Side-chain swaps in a minibinder against a helix-turn-helix regulator

The target is a helix-turn-helix transcriptional regulator from Actinomycetes.

Target sequence: MKRKVGYTWRLREAMAQHRIFTATELVPLLRERGIDLSASQVHRLVSGTPERLSLQVLSALCDILSCTPADLVTTTAENAGVRKTATGDLATPPANVAKLRPRPARILPDA

Starting binder: SEVDYYLEESLKIMDAYEDKPGAMLEMDISKKNFKEVIKRLKKYADVEELEDDVYRVRRKGGKRRFPFMFAGNKVFIKAQ

The predicted pose of the binder on its target:
């Protein structure tokens, strides 16, 4: 049975929760932790999805953002190539008009 | 429309936080809607792109600069 795995890189969201919006802000914080990446390398780390990441860099990011590796990487896994088309009855969508509206803005708590 | 809603909310947030202590706000928004909101904000605000998906927005007539950041189907707005 073949397994299909994936991941989502959530660094930018974690940065926002810590009130850091730019890769530029992250550069000196990484340097303080012994990670001497160029601004361009940090920019790619923030804006892209790395296929490889050193555990040292991961550790530094977690320290900067007061988070765990699981906060930065969300993984998925499923069986590939076998998928039954079931007549599964998904719950009837609610006819609630309020669900058609965008949710209002939320104030984020201080860390 | 959804875009009109997000546009109005963004303007209300900036007006509400022009003269009070900083806060961080978030809204759930698609990337498509975010791009359209940024485009329409240019009519009512000065908009500068800082980095990919990061903008600094200032209401015309206002002084405070508000970073907007899109990530994970959310826009984050920092009142500074």

All structures and outcomes here are computed predictions, untested by experiment.

The first candidate has arginine in place of Glu51, alanine in place of Pro67 and glutamine in place of Gly72. Glu51, on strand 2, hydrogen-bonds to target Ala23 and Thr24; Pro67, on strand 4, rests against target Phe21; and Gly72, in a loop, grazes target Glu13. The binder bearing these swaps is predicted to fall far short of the starting design. No reliable bound arrangement emerges. Arginine probably cannot accept the hydrogen bonds that glutamate does, though any of the swaps could contribute.

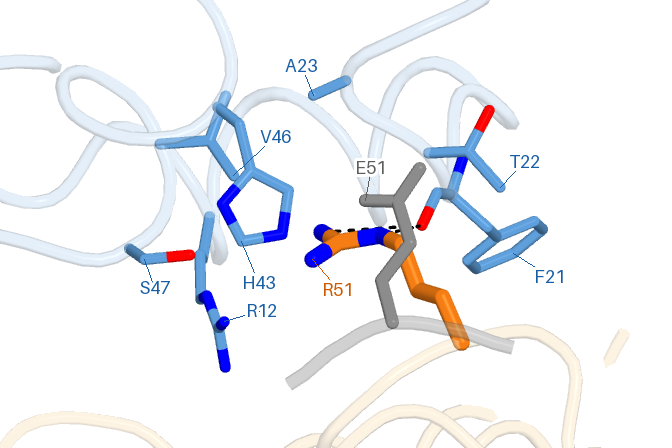
Arginine (orange) in place of Glu51 (gray), with target residues in blue, including Thr22, Ala23 and His43. Throughout, dashed lines are the polar contacts of just the one model drawn; the text follows the consensus of the predictions, so the two can differ.

Next come glutamate in place of Tyr5, lysine in place of Pro67 and leucine in place of Ala71. Tyr5, on the helix, touches target Pro102, while on strand 4 Pro67 meets target Phe21 and Ala71 meets target Arg12 and Glu13. Once these swaps are made, the binder is expected to hold much more loosely than the starting design. Its placement is uncertain, but new charges beside nonpolar rings, or crowding at position 71, may be responsible.

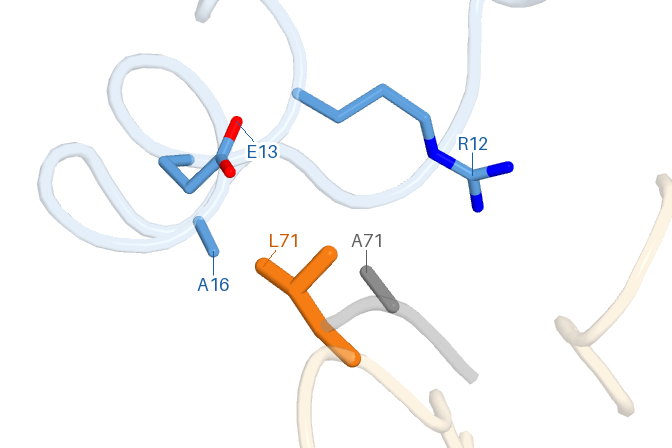
Leucine in place of Ala71, with target Arg12, Glu13 and Ala16.

Another candidate puts tryptophan in place of Phe76, which reaches from strand 5 to target Ala16, Phe21 and Leu108. With this swap, the binder ranks far above the starting design in predicted binding and becomes the best design so far. Tryptophan keeps those contacts and adds target Glu13 and Gln17, suggesting that its larger ring covers the target helix more fully.

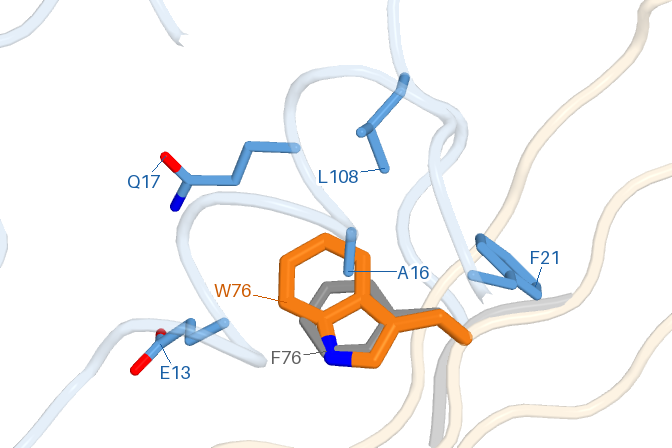
Tryptophan in place of Phe76, with target Glu13, Ala16, Gln17, Phe21 and Leu108.

Onto that design go asparagine in place of Glu2, glutamate in place of Tyr6 and tyrosine in place of Glu51. On the helix, Glu2 has no steady partner and Tyr6 touches target Pro102; Glu51 bonds to target Ala23 and Thr24. As a result of these swaps, much predicted affinity is lost. Asn2 only brushes the target, Glu6 lets go, and Tyr51 bonds to the backbone of target Phe21 instead. Losing the ring at 6 or the acid at 51 could explain the drop.

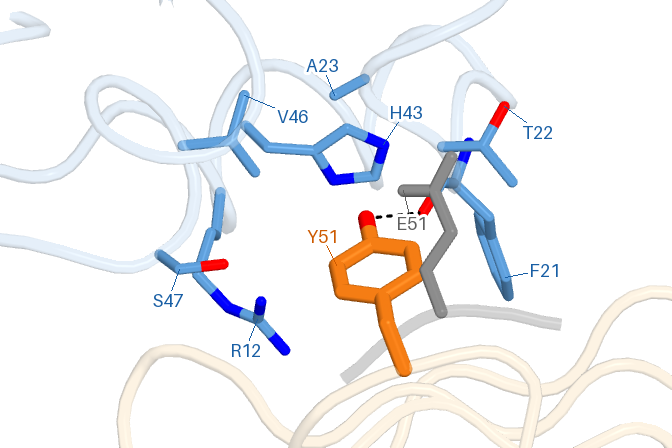
Tyrosine in place of Glu51, with target Phe21, Thr22, Ala23 and His43.

Consider alanine in place of Asp28, a strand 1 residue salt-bridged to target Arg103, with arginine in place of Phe70, whose backbone on strand 4 bonds to target Arg12. This binder is a much weaker predicted hit than the best design so far. Both interactions disappear. Arg70 may also be unwelcome near a target arginine, but the swaps cannot be judged separately.

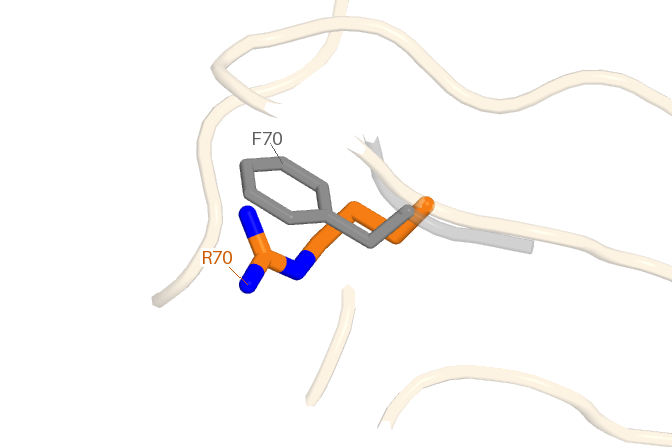
Arginine in place of Phe70, with no target residue close enough to draw.

The next candidate has tyrosine in place of Glu2, valine in place of Glu26 and glycine in place of Pro67. Glu2 lacks a steady contact, Glu26 on strand 1 forms salt bridges with target Arg103 and Arg106, and Pro67 touches target Phe21. The binder bearing these swaps is predicted to outperform the best design so far, and all are kept. Tyr2 lies against target Lys99, Leu100 and Pro102 and bonds to the Leu100 backbone. Val26 gives up the salt bridges but keeps its backbone bond to target Arg106, while Gly67 scarcely reaches the target. The added ring and valine's preference for strands are plausible contributors.

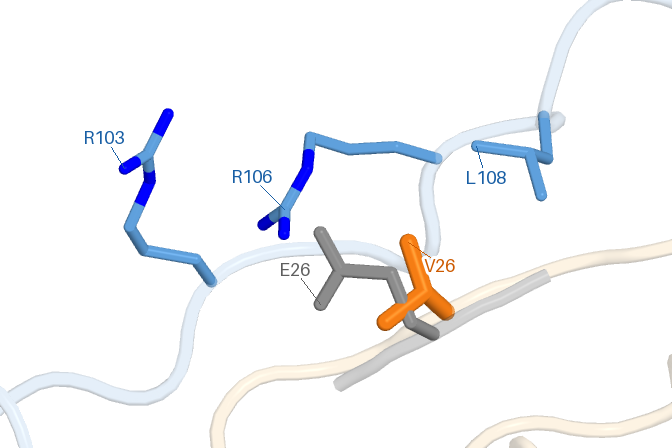
Valine in place of Glu26, with target Arg103, Arg106 and Leu108.

Now take alanine in place of Ser10, a helix residue with no lasting target contact. Once this swap is made, the binder is expected to bind about as before. Alanine makes no steady contact either, which probably explains the indifference, and serine stays.

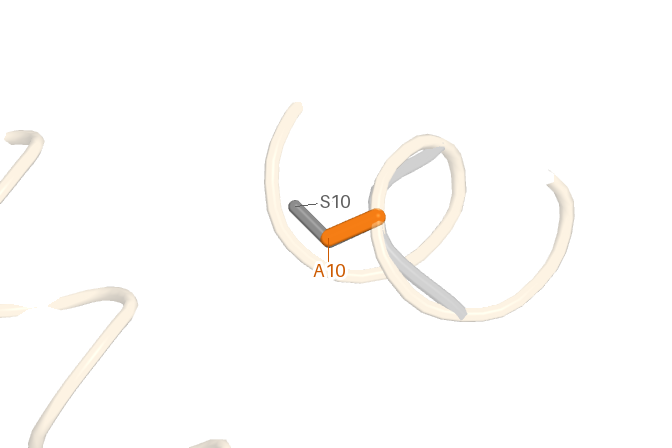
Alanine in place of Ser10, with the old binder overlaid on the new pose and no target residue nearby.

Another candidate pairs arginine in place of Lys20, a loop residue without a steady partner, with leucine in place of Met24, which lies on strand 1 against target Arg19, Phe21 and Leu108. With these swaps, the binder is predicted to rank above the best design so far, and both carry forward. Arg20 forms a salt bridge with target Asp110, and Leu24 adds target Gln17 to methionine's contacts. Either the charge pairing or a snugger nonpolar fit could supply the gain.

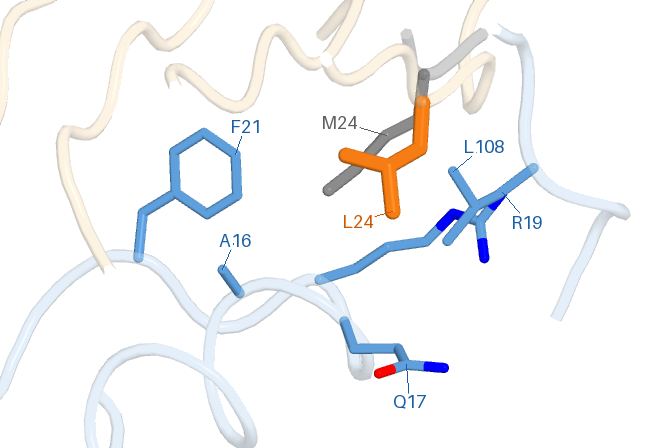
Leucine in place of Met24, with target Gln17, Arg19, Phe21 and Leu108.

Next is glutamine in place of Phe70, whose backbone bonds to target Arg12. As a result of this swap, computed affinity falls sharply. The backbone bond survives, so this residue's contacts do not explain the result. Perhaps the phenyl ring supports the binder's own fold.

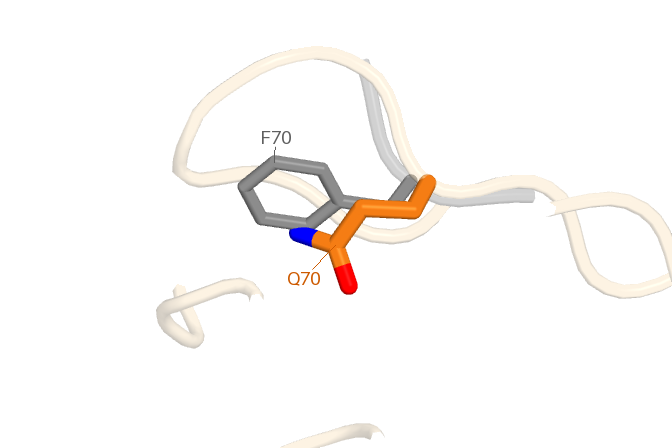
Glutamine in place of Phe70, with no target residue close enough to draw.

Also on strand 4, a candidate has isoleucine in place of Met69, which touches target Arg12, Ala16 and Phe21. This binder is a far weaker predicted hit than the best design so far. Isoleucine reaches only target Phe21, and binder Glu51 loses its bonds to target Thr24. Methionine's longer, flexible chain seems to span a surface that the branched one cannot.

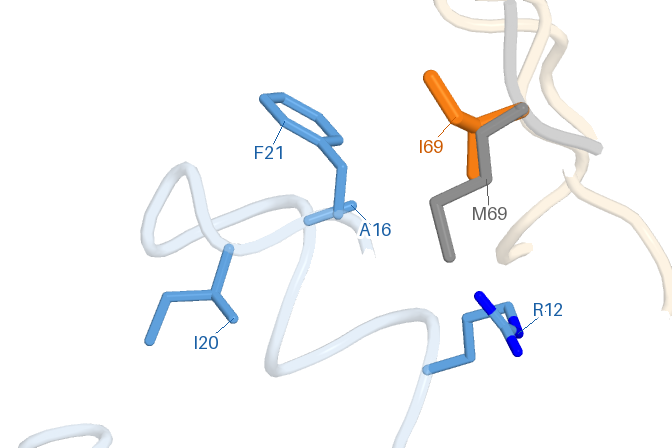
Isoleucine in place of Met69, with target Arg12, Ala16, Ile20 and Phe21.

Now combine tyrosine in place of Leu24, which touches target Gln17, Arg19, Phe21 and Leu108, with aspartate in place of Phe70, the backbone partner of target Arg12. The binder bearing both is predicted to underperform the best design so far by a wide margin. Tyr24 trades target Gln17 for Ala16, and Asp70 loses the backbone bond. Removing the ring at 70 may be enough to explain this, leaving tyrosine's effect unknown.

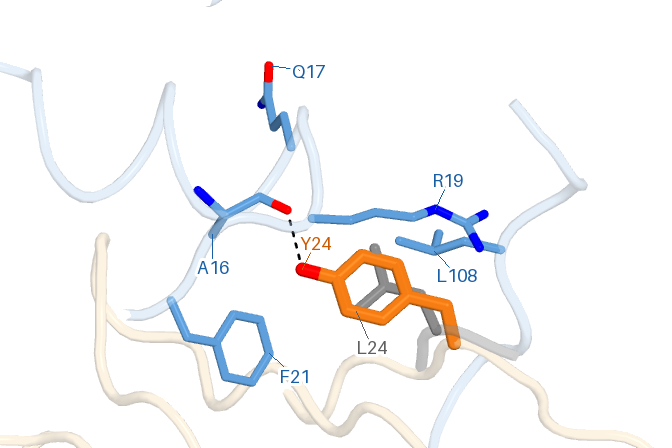
Tyrosine in place of Leu24, with target Ala16, Gln17, Arg19, Phe21 and Leu108.

The next candidate has leucine in place of Tyr17, glutamine in place of Leu24 and glutamate in place of Lys74. Tyr17, on the helix, touches target Ile107; Leu24 sits against target Phe21 and Leu108; and Lys74, on strand 5, pairs with target Glu13. Once these swaps are made, modelled binding is much looser. No dependable pose is found, but charge repulsion at 74 and poorer nonpolar packing are reasonable suspects.

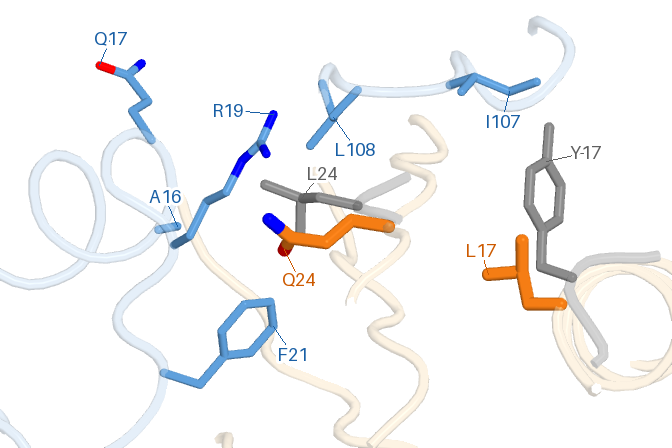
Glutamine in place of Leu24 and leucine in place of Tyr17, with target Phe21, Ile107 and Leu108.

Consider tryptophan in place of Tyr2, which touches target Leu100 and Pro102 and bonds to the Leu100 backbone. With this swap, the binder is predicted to rank alongside the best design so far, so tyrosine stays. Tryptophan loses the hydrogen bond but adds contact with target Arg101, apparently an even trade.

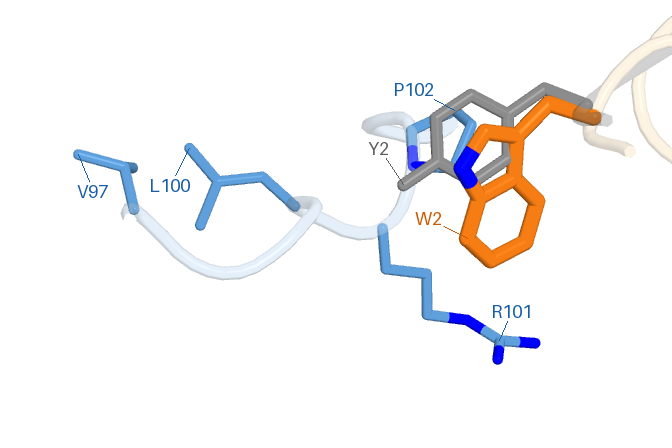
Tryptophan in place of Tyr2, with target Leu100, Arg101 and Pro102.

Another candidate puts asparagine in place of Phe70, backbone-bonded to target Arg12. As a result, a large loss of affinity is predicted. The binder cannot be placed reliably. As with glutamine, a polar side chain may fail to give the fold the support that phenylalanine does.

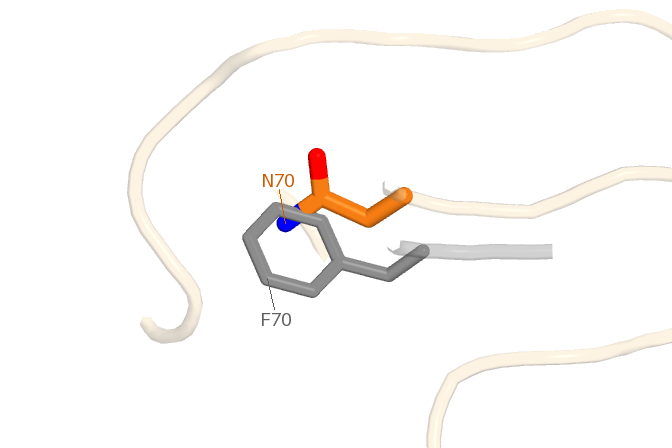
Asparagine in place of Phe70, overlaid on the earlier design's pose with no target residue nearby.

Next come glutamate in place of Tyr2, glutamine in place of Leu24 and phenylalanine in place of Trp76. Tyr2 holds target Leu100 and Pro102, while Leu24 and Trp76 both touch target Gln17 and Phe21. This binder is a much weaker predicted hit than the best design so far. Glu2 loses target Leu100, Gln24 loses target Gln17, and Phe76 loses target Glu13 while gaining Leu108. Undoing the earlier tryptophan gain probably accounts for part of the decline.

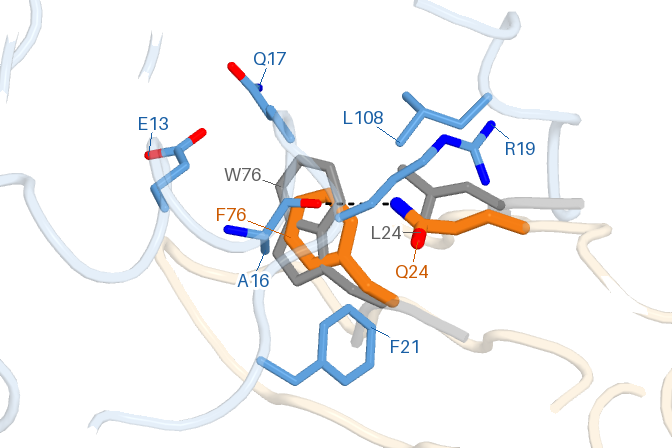
Glutamine in place of Leu24 and phenylalanine in place of Trp76, with target Glu13, Gln17, Phe21 and Leu108.

Now take phenylalanine in place of Met27, on strand 1 against target Ala105, and lysine in place of Ile77, on strand 5 just brushing target Phe21. The binder bearing these swaps is predicted to perform far below the best design so far. With no trustworthy pose, contacts offer no explanation, though extra bulk or charge could disturb the binder's core.

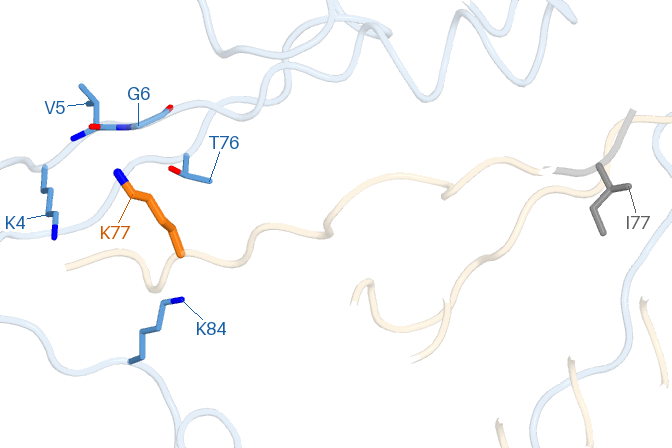
Lysine in place of Ile77, overlaid on the earlier design's pose, with target Lys4, Val5, Gly6, Thr76 and Lys84.

Along strand 5, a candidate has leucine in place of Trp76, tyrosine in place of Ile77 and serine in place of Lys78. Trp76 covers target Glu13, Ala16, Gln17 and Phe21, Ile77 grazes that phenylalanine, and Lys78 bonds to the backbone of target Arg19. Once these swaps are made, the binder is expected to bind far more loosely. Leu76 touches only target Arg12 and Glu13, Tyr77 skims target Ala105, and Ser78 keeps only target Phe21. The shorter side chains at 76 and 78 probably leave this patch poorly covered.

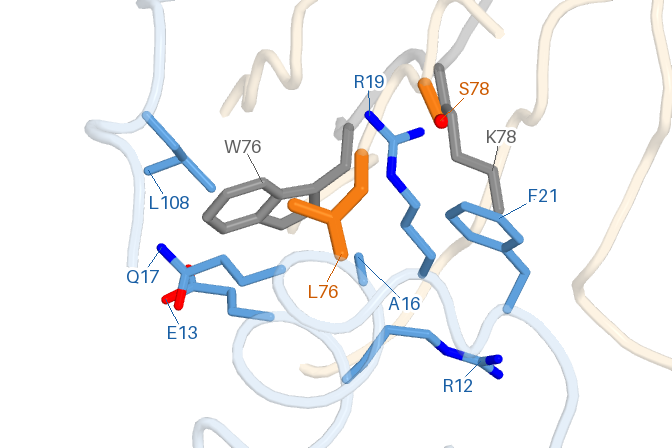
Leucine in place of Trp76 and serine in place of Lys78, with target Arg12, Glu13, Arg19 and Phe21.

The best design overall carries Tyr2, Arg20, Leu24, Val26, Gly67 and Trp76. It has a confidently modelled interface and is predicted to bind far better than the starting design.

Final binder: SYVDYYLEESLKIMDAYEDRPGALLVMDISKKNFKEVIKRLKKYADVEELEDDVYRVRRKGGKRRFGFMFAGNKVWIKAQ

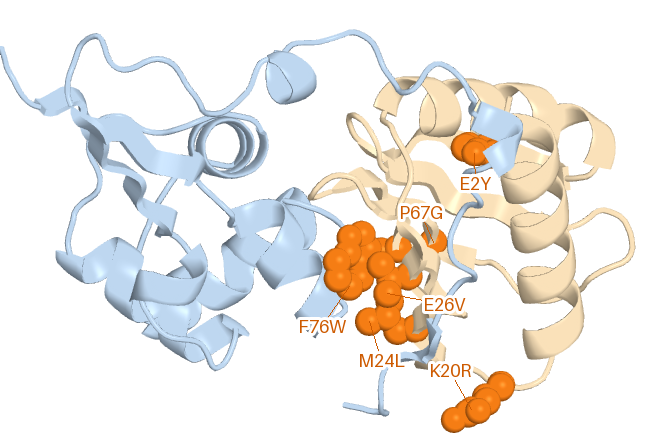
The final complex, with the target pale blue, the binder pale orange and the side chains that differ from the start as orange spheres.

The predictions favor broad nonpolar coverage around target Ala16 and Phe21. Single swaps support tryptophan at binder position 76 and methionine at 69, with Leu24 and Lys78 completing the patch. Binder positions 24 and 26 pair through their backbones with target Leu108 and Arg106, and accommodate leucine and valine. Aromatic rings at binder positions 2, 5 and 6 gather around target Pro102, with tyrosine and tryptophan serving about equally at 2.

The favored polar contacts, supported only by combined swaps, are binder Glu51 with target Ala23 and Thr24, binder Arg20 with target Asp110, and binder Lys74 with target Glu13. The predictions argue against a smaller side chain at 76, isoleucine at 69 and, less certainly, reversed charges at 51 or 74. They also consistently disfavor polar or charged replacements for binder Phe70, even though it meets the target only through its backbone.